The target is an abnormal spindle-like microcephaly-associated protein ASH domain-containing protein from a marine sediment metagenome.

Target sequence: MPIRPRPKSAFPVSDTATSFDVTLAVPATAEPLVAVPGGDKGRILSLINEGPGSVALAFDAVATVSDFLLEEGDGYDEHDLEISSEISFINVTPAVSPRVRGVLWSGG

Starting nanobody, numbered sequentially along the chain: QVQLVESGGGLVQPGGSLRLSCAASGSGISILTAGWYRQAPGEQRESVASMNSYGDTYYADSVKGRFTISRDNAKNTVALQMNSLKPEDTAVYYCHANINPYNSIRSYWGQGTQVTVSS

Predicted structure:
Amino acid sequence: MPIRPRPKSAFPVSDTATSFDVTLAVPATAEPLVAVPGGDKGRILSLINEGPGSVALAFDAVATVSDFLLEEGDGYDEHDLEISSEISFINVTPAVSPRVRGVLWSGG
Amino acid sequence: QVQLVESGGGLVQPGGSLRLSCAASGSGISILTAGWYRQAPGEQRESVASMNSYGDTYYADSVKGRFTISRDNAKNTVALQMNSLKPEDTAVYYCHANINPYNSIRSYWGQGTQVTVSS
């Protein structure tokens, strides 16, 4: 009699946390700060741009000033991601240095 | 537990050279983005040179061709070679880095090192 496989959970297994609390002090140059552990996907991201100034971000790509914009005070909260390698940030307001903080949850 | 320590500042005549070094202490750390900033008395802190983890560099226009940023990942150090120094380069120089010691990425600043260019 073959062993009947158990149903897999409908929720992603995301057991690795990567926290970040950084100042984007490099003017107009991308910072690929948050790496996904090898073999995993980044699945759950919660972050805030505390400012001053604006930040753009990209997944698995070098961030540009035209990417997804987070103005001062904006949060980002997404629960169904498949980030393969990194989150990249770029300071859009080079006269100031935004503080960005958050957590990425990753798993296989 | 991570600390950034600058060294290599001092007094030098115009046209001279200095090499600043910034060492990150701690085990199992990874420097992601690093840079050098400076602040003269009565002025705002300004970016001088930086390098991201892709190896892209930034230089302020006032230092292009004279200053070179480099990093040694094995020693967790970042250096600034400063050539053809001018009195206008006089400032306190600070190292900044975004560092990942293990799933916890944070910004760090050094305490600063004085560079004085004067006859």
């Amino acid at each position: 009699m073959p062993i009947r496989p158990r149903p897999k959970s409908a929720f992603p297994v995301s057991d690795t946390a990567t926290s970040f609390d950084v100042t984007l002090a490099v003017p107009a140059t991308a910072e690929p700060l948050v790496a996904v552990p090898g073999g995993d996907k980044g699945r759950i991201l919660s972050l805030i741009n505390e400012g001053p100034g604006s930040v753009a971000l990209a997944f698995d790509a070098v961030a540009t000033v035209s990417d997804f914009l987070l103005e001062e005070g904006d949060g980002y909260d997404e629960h169904d991601l498949e980030i393969s390698s990194e989150i990249s940030f770029i300071n859009v307001t080079p006269a100031v240095s935004p503080r960005v903080r958050g957590v990425l949850w990753s798993g296989g | 537990q991570v600390q950034l320590v600058e060294s290599g500042g001092g007094l030098v005549q115009p046209g001279g050279s200095l090499r600043l070094s910034c060492a990150a202490s701690g085990s199992g750390i990874s420097i992601l983005t690093a840079g050098w900033y400076r602040q003269a008395p009565g002025e705002q802190r300004e970016s001088v040179a930086s390098m991201n983890s892709y190896g892209d560099t930034y230089y302020a226009d006032s230092v292009k061709g004279r200053f070179t940023i480099s990093r040694d990942n094995a020693k967790n150090t970042v250096a600034l070679q400063m050539n053809s120094l001018k009195p206008e380069d006089t400032a306190v120089y600070y190292c900044h880095a975004n560092i990942n010691p293990y799933n916890s990425i944070r910004s760090y600043w050094g305490q600063g090192t004085q560079v004085t260019v004067s006859s």

All structures here are generated by a model, and the effects on binding are computed from those interfaces, not measured.

## Mutant 1

What does Y58->L + I105->L do to the starting binder? Y58, in CDR2, rests on target P27. I105, in CDR3, pairs its backbone with target S19 and D21 and packs against target F20, V22 and V34.

The mutant is expected to be a much weaker binder, and the starting design remains the incumbent. No reliable pose emerges. Leucine keeps both sites hydrophobic, so shape may matter, though either edit could be responsible.

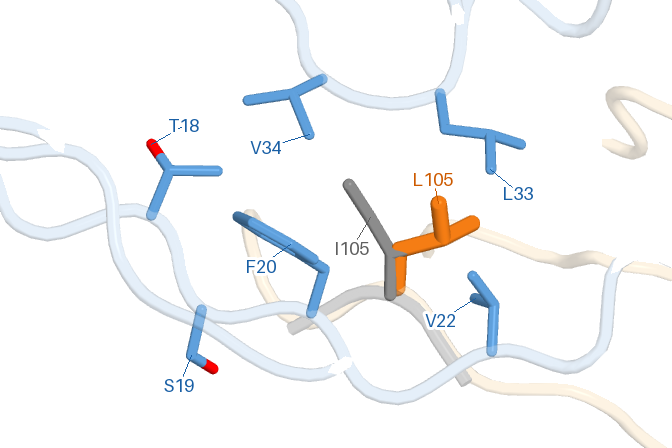
Binder edit I105->L near target F20, V22 and V34, with the old side chain gray, the new one orange and target residues blue. Each close-up shows one of several predicted models, with close polar atoms joined by dashes; some don't hold up in repeat predictions, and the text doesn't count them.

## Mutant 2

How does T33->S + S53->K + S107->T fare? Binder T33, in CDR1, touches target V26 and hydrogen-bonds to target E31. Binder S53, in CDR2, grazes target P32. Binder S107, in CDR3, bonds to the backbone of target D21 and T23 and touches target V22.

This combination is predicted to stabilize the complex and becomes the incumbent. S33 keeps the bond to target E31. K53 packs on target P32, bonds to its backbone and forms a salt bridge with target E86. T107 keeps the backbone bonds and now leans on target T23. The charge pair and threonine's extra methyl may both help, but neither is tested alone.

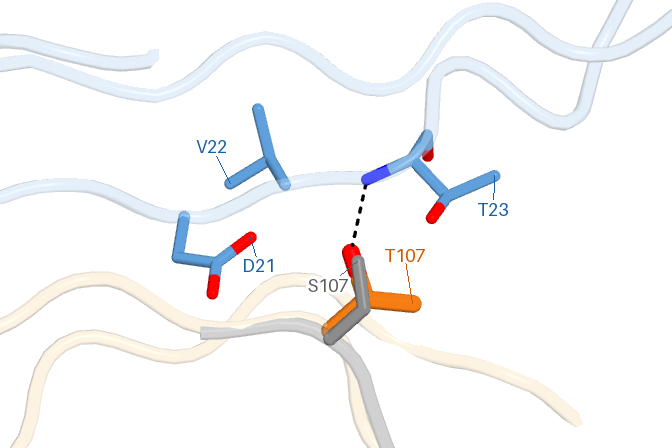
Binder edit S107->T beside target D21, V22 and T23.

## Mutant 3

Does D56->I matter, given that this CDR2 aspartate has no lasting contact with the target?

The result is a better predicted binder, and the edit is carried forward. I56 makes no steady contact either, although nearby binder Y58 gains one with target T29. Removing a negative charge may suit a surface bearing target E31 and E86, but the contacts offer no clear explanation.

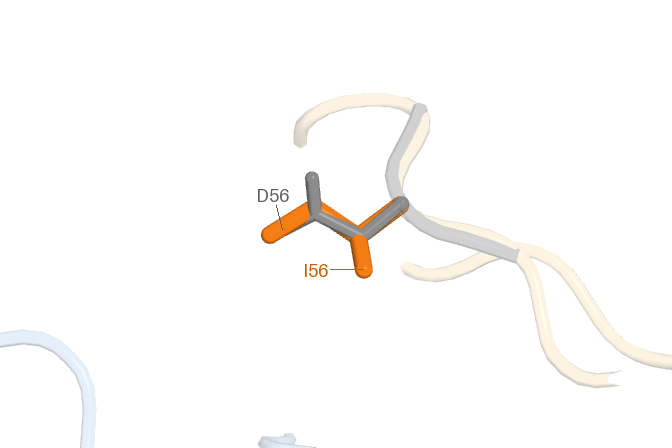
Binder edit D56->I, with no target residue close enough to draw.

## Mutant 4

What follows from L32->N, at a CDR1 leucine that packs against target L33?

The edit is predicted to destabilize the complex and is dropped. N32 still touches target L33 and adds a hydrogen bond to the backbone of target P32. That bond probably does not repay the cost of stripping water from an amide and setting it against a leucine.

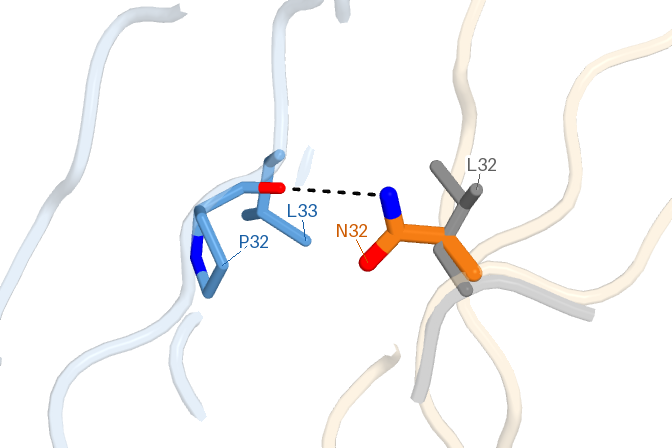
Binder edit L32->N beside target P32 and L33.

## Mutant 5

How does the complex respond to I105->K? The incumbent's isoleucine pairs its backbone with target S19 and D21 and lies against target F20 and V34.

Lysine makes this a far poorer predicted binder, with no dependable pose, so I105 stays. The likely trouble is a charge among hydrophobic side chains. Lysine also lacks the beta branch, a fork next to the backbone, that favors an extended strand.

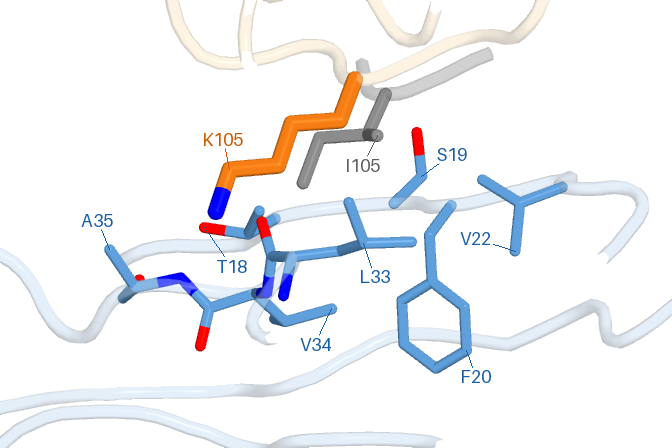
Binder edit I105->K, laid onto the earlier design's pose, near target F20, V22 and V34.

## Mutant 6

What about L32->N + N100->L? Binder L32 touches target L33, while N100, in CDR3, has no regular partner on the target.

The pair is expected to be a much weaker binder than the incumbent and is discarded. The model finds no convincing pose. Since L32->N alone costs less, N100->L appears to add harm, perhaps by changing how CDR3 folds.

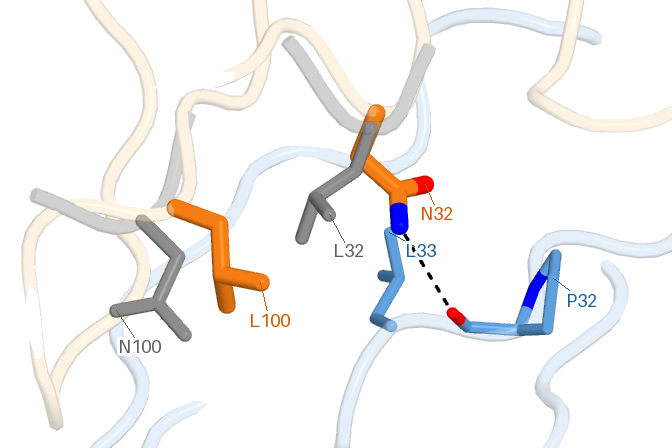
Binder edits L32->N + N100->L, with target P32 and L33.

## Mutant 7

Where does L32->N + A34->V + N100->L lead? Of these binder residues, only L32 steadily touches the target, at L33. A34 lies at the end of CDR1.

Together they are predicted to destabilize the complex severely, and none is kept. Again no trustworthy pose forms. The other two edits already do this without valine, so little can be learned about binder position 34.

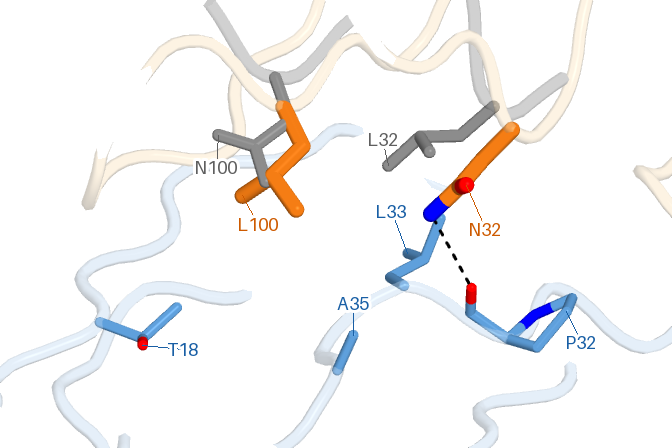
Binder edits L32->N + N100->L, with target T18, P32, L33 and A35.

## Mutant 8

And L32->N + A34->V, with N100 left in place? Binder L32 rests on target L33, and binder A34 makes no lasting contact.

This is a much poorer predicted binder, leaving the incumbent in place. N32 touches target L33 and V34 of the binder gains no partner, while binder N52 and Y58 lose their packing on target P32 and T29. The drop exceeds that of L32->N alone, suggesting that valine's bulk disturbs the nanobody's own packing.

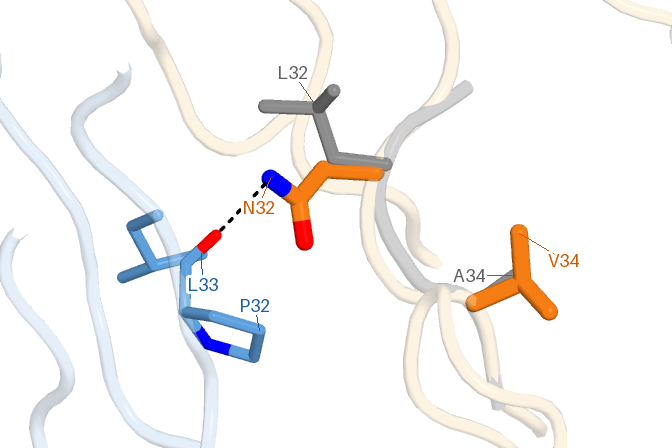
Binder edits L32->N + A34->V, with target P32 and L33.

## Mutant 9

What comes of I31->L + A34->V, at two CDR1 residues that have no steady target contact?

The mutant is expected to be a weaker binder and is set aside. Neither new side chain settles on the target, and binder Y58 again loses target T29. The effect is presumably indirect, and valine is the suspect given mutant 8.

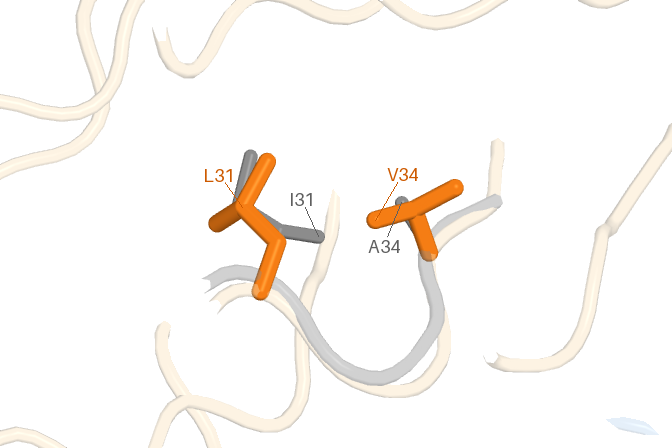
Binder edits I31->L + A34->V, with no target residue near enough to show.

## Mutant 10

How does L32->E + S50->T + I105->T compare? Binder L32 packs on target L33, and S50, in CDR2, on target V26. Binder I105 pairs with the target strand and touches target F20 and V34.

A much poorer predicted binder results, and the incumbent stands. E32 only brushes target P32 and L33, while T50 stays on target V26. T105 keeps the strand pairing but shifts to target V22 and L33, bonding to the latter's backbone. Polar groups at two hydrophobic sites are a plausible cost, though the edits cannot be separated.

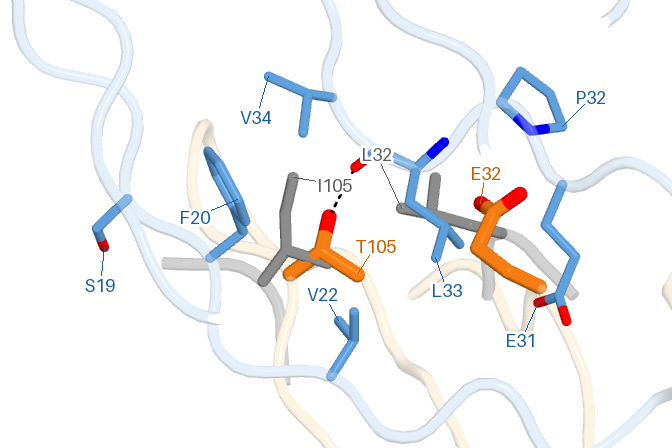
Binder edits I105->T + L32->E near target F20, V22, P32 and L33.

## Mutant 11

What is the effect of K53->E + S104->T + T107->N? Binder K53 touches target P32 and pairs with target E86. In CDR3, S104 hydrogen-bonds to target S19, and T107 holds target D21 and T23.

The set is predicted to destabilize the complex greatly and is not adopted. E53 keeps target P32 but loses the salt bridge, and T104 hardly reaches target S19. N107 bonds to target D21 and T23 and touches target V22. Repulsion between E53 and target E86 is a likely contributor, though the other edits may share the blame.

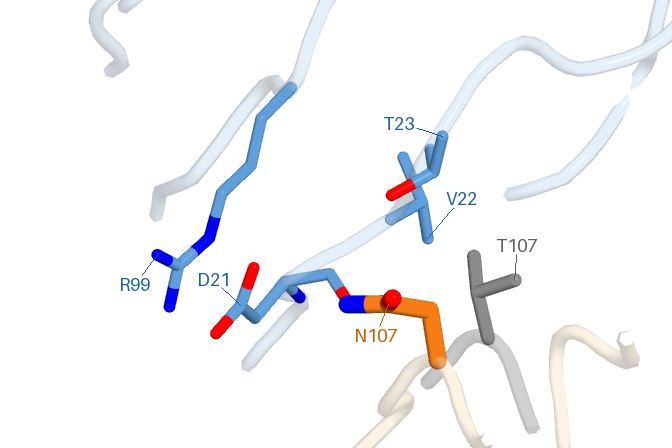
Binder edit T107->N beside target D21, V22, T23 and R99.

## Mutant 12

What happens with N98->V + I105->W in CDR3? Binder N98 lies against target L33, and I105 against target F20 and V34 while pairing with the target strand.

The mutant is expected to be a far weaker binder, so both edits are dropped. No credible pose is found. Tryptophan may be too large for isoleucine's place, but valine's share is unknown.

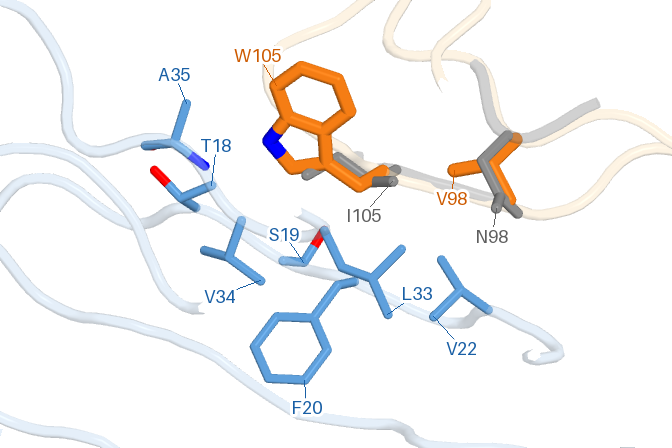
Binder edits I105->W + N98->V near target F20, V22, L33 and V34.

## Mutant 13

What does I31->L do by itself, at a CDR1 residue without a steady target partner?

Predicted binding is essentially unchanged, and the incumbent keeps I31. Leucine makes no lasting contact either. This points to A34->V as the source of the loss in mutant 9.

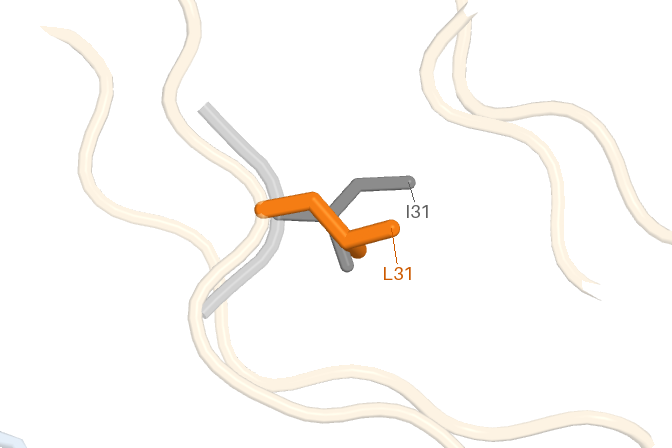
Binder edit I31->L, with no target residue within drawing range.

## Mutant 14

How does T107->H play out? The binder's threonine bonds to the backbone of target D21 and T23 and packs against T23.

Histidine is predicted to destabilize the complex sharply and is rejected. It keeps the pairing with target D21, bonds to target T23 and touches target V22 and R99. Across the interface, however, binder K53 and Y54 lose their bonds to target E86. The ring may nudge the whole nanobody, trading distant interactions for local ones.

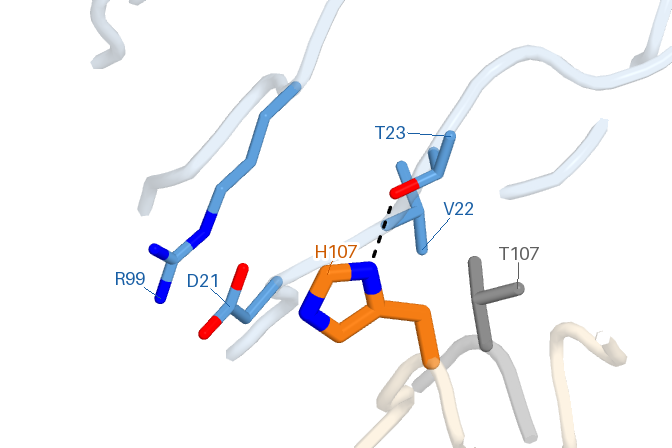
Binder edit T107->H beside target D21, V22, T23 and R99.

## Mutant 15

What does L32->V + P101->R bring? Binder L32 packs against target L33, and P101, in CDR3, has no steady contact.

This mutant is expected to be a stronger binder and takes over as the incumbent. V32 still meets target L33, R101 finds no lasting partner, and binder I105 loses its packing on target F20 and V34. The contacts do not explain the gain. Valine keeps the site nonpolar, and replacing proline may relax the loop, but neither edit can take sole credit.

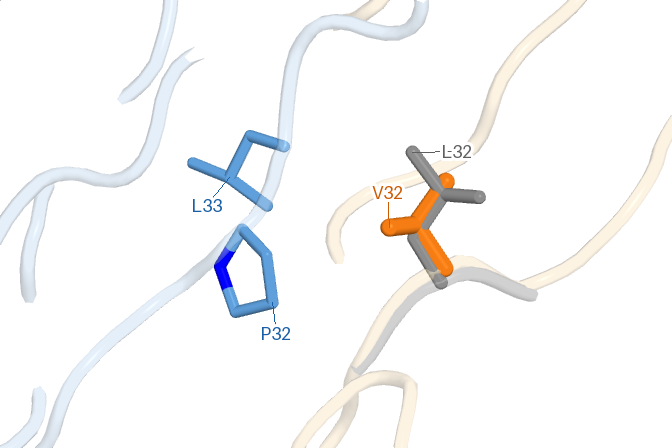
Binder edit L32->V beside target P32 and L33.

## Mutant 16

Where does S50->P + Y54->L + N103->Q leave the complex? In CDR2, S50 touches target V26, while Y54 packs on target P32 and E86 and hydrogen-bonds to E86. In CDR3, N103 pairs its backbone with target S19.

The outcome is a far poorer predicted binder, and nothing is carried forward. P50 still touches target V26, and Q103 keeps its pairing and adds target T18. But L54 loses hold of the target, the pose moves and binder K53's salt bridge breaks. Losing tyrosine's ring and hydroxyl probably hurts, and proline may also distort the binder's backbone.

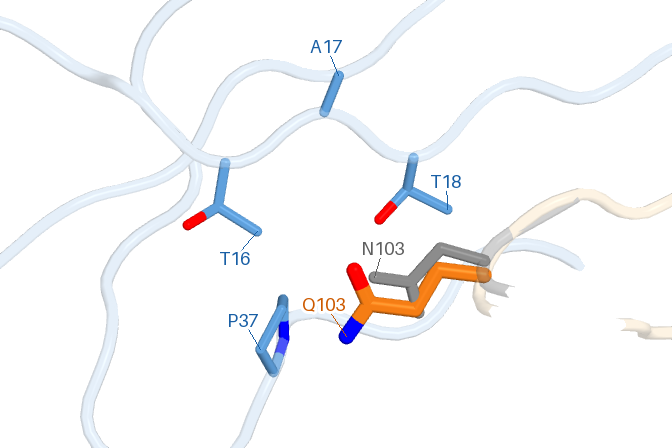
Binder edit N103->Q near target T16, A17, T18 and P37.

## Mutant 17

What changes with S104->N, where the binder's serine hydrogen-bonds to target S19?

The complex is predicted to be about as stable as before, so S104 stays. Asparagine makes the same bond, and binder I105 regains target F20 and V34 without evident benefit. Either small polar side chain seems adequate here.

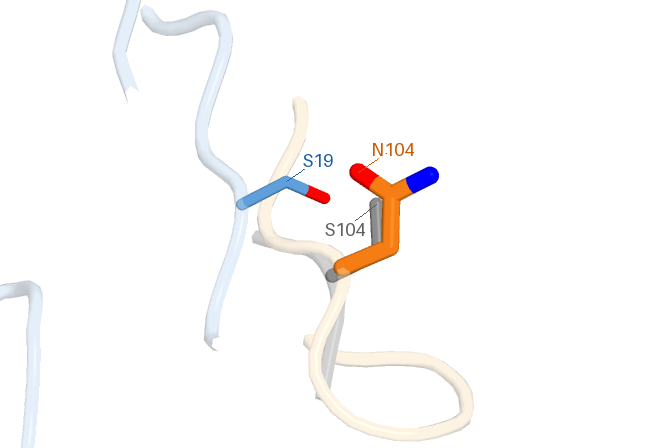
Binder edit S104->N beside target S19.

## Mutant 18

How does S50->T fare alone, at the binder serine that touches target V26?

It gives a poorer predicted binder and is not kept. T50 still touches target V26, and binder N98 and R106 even gain bonds to target E31 and D21. These contacts do not account for the loss, though the extra methyl may crowd a snug site.

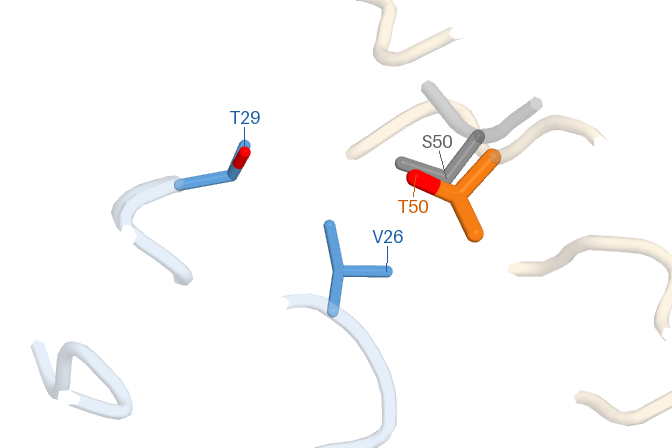
Binder edit S50->T near target V26 and T29.

## Mutant 19

What results from S33->G + R106->Y + T107->N? Binder S33 hydrogen-bonds to target E31, R106 in CDR3 skims target D21 and V22, and T107 holds target D21 and T23.

The mutant is expected to be a much weaker binder, and the incumbent remains. No reliable pose appears. Glycine has no hydroxyl to offer target E31, and asparagine may fit less well than threonine, but no single edit can be blamed.

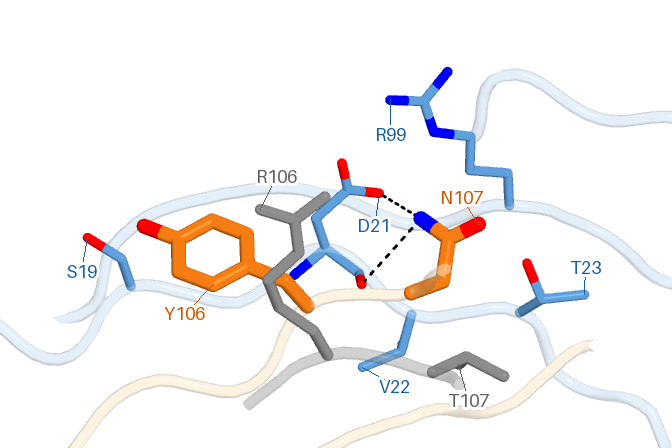
Binder edits T107->N + R106->Y near target S19, D21, V22, T23 and R99.

## What this target wants

The best design is mutant 15, carrying L32->V + T33->S + S53->K + D56->I + P101->R + S107->T. It is expected to be a much stronger binder than the start.

Final sequence: QVQLVESGGGLVQPGGSLRLSCAASGSGISIVSAGWYRQAPGEQRESVASMNKYGITYYADSVKGRFTISRDNAKNTVALQMNSLKPEDTAVYYCHANINRYNSIRTYWGQGTQVTVSS

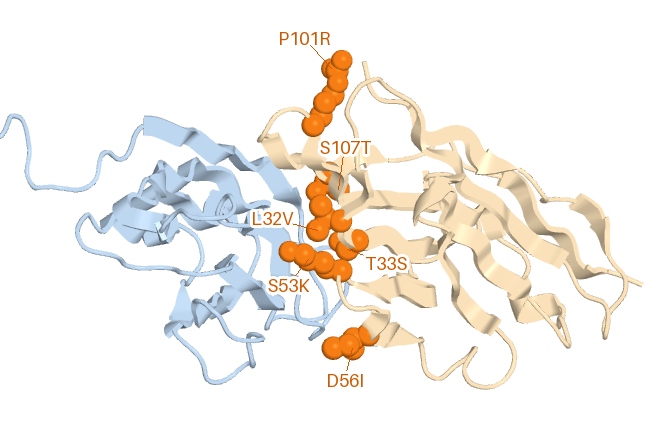
The final complex, with the target pale blue, the binder pale orange and side chains that differ from the start as orange spheres.

The predictions favor a CDR3 that pairs with the target strand from S19 to T23, through binder positions 103, 105 and 107. They favor isoleucine at 105, a small hydrogen-bonding residue at 104 and compact threonine at 107.

In CDR1, they favor a nonpolar residue at binder position 32 against target L33, and a hydroxyl at 33 for target E31. In CDR2, the preferred design has serine at 50 against target V26, and K53 and Y54 engaging target P32 and E86. Binder Y58 covers target V26, P27 and T29, and isoleucine is favored over aspartate at 56.

On the binder, the predictions argue against asparagine at 32, threonine at 50, lysine at 105 and histidine at 107. Evidence from combined edits also discourages valine at 34, leucine at 100 and, less firmly, acids at 32 or 53. Added contacts alone are a poor guide, since several mutants gain them and are still poorer predicted binders.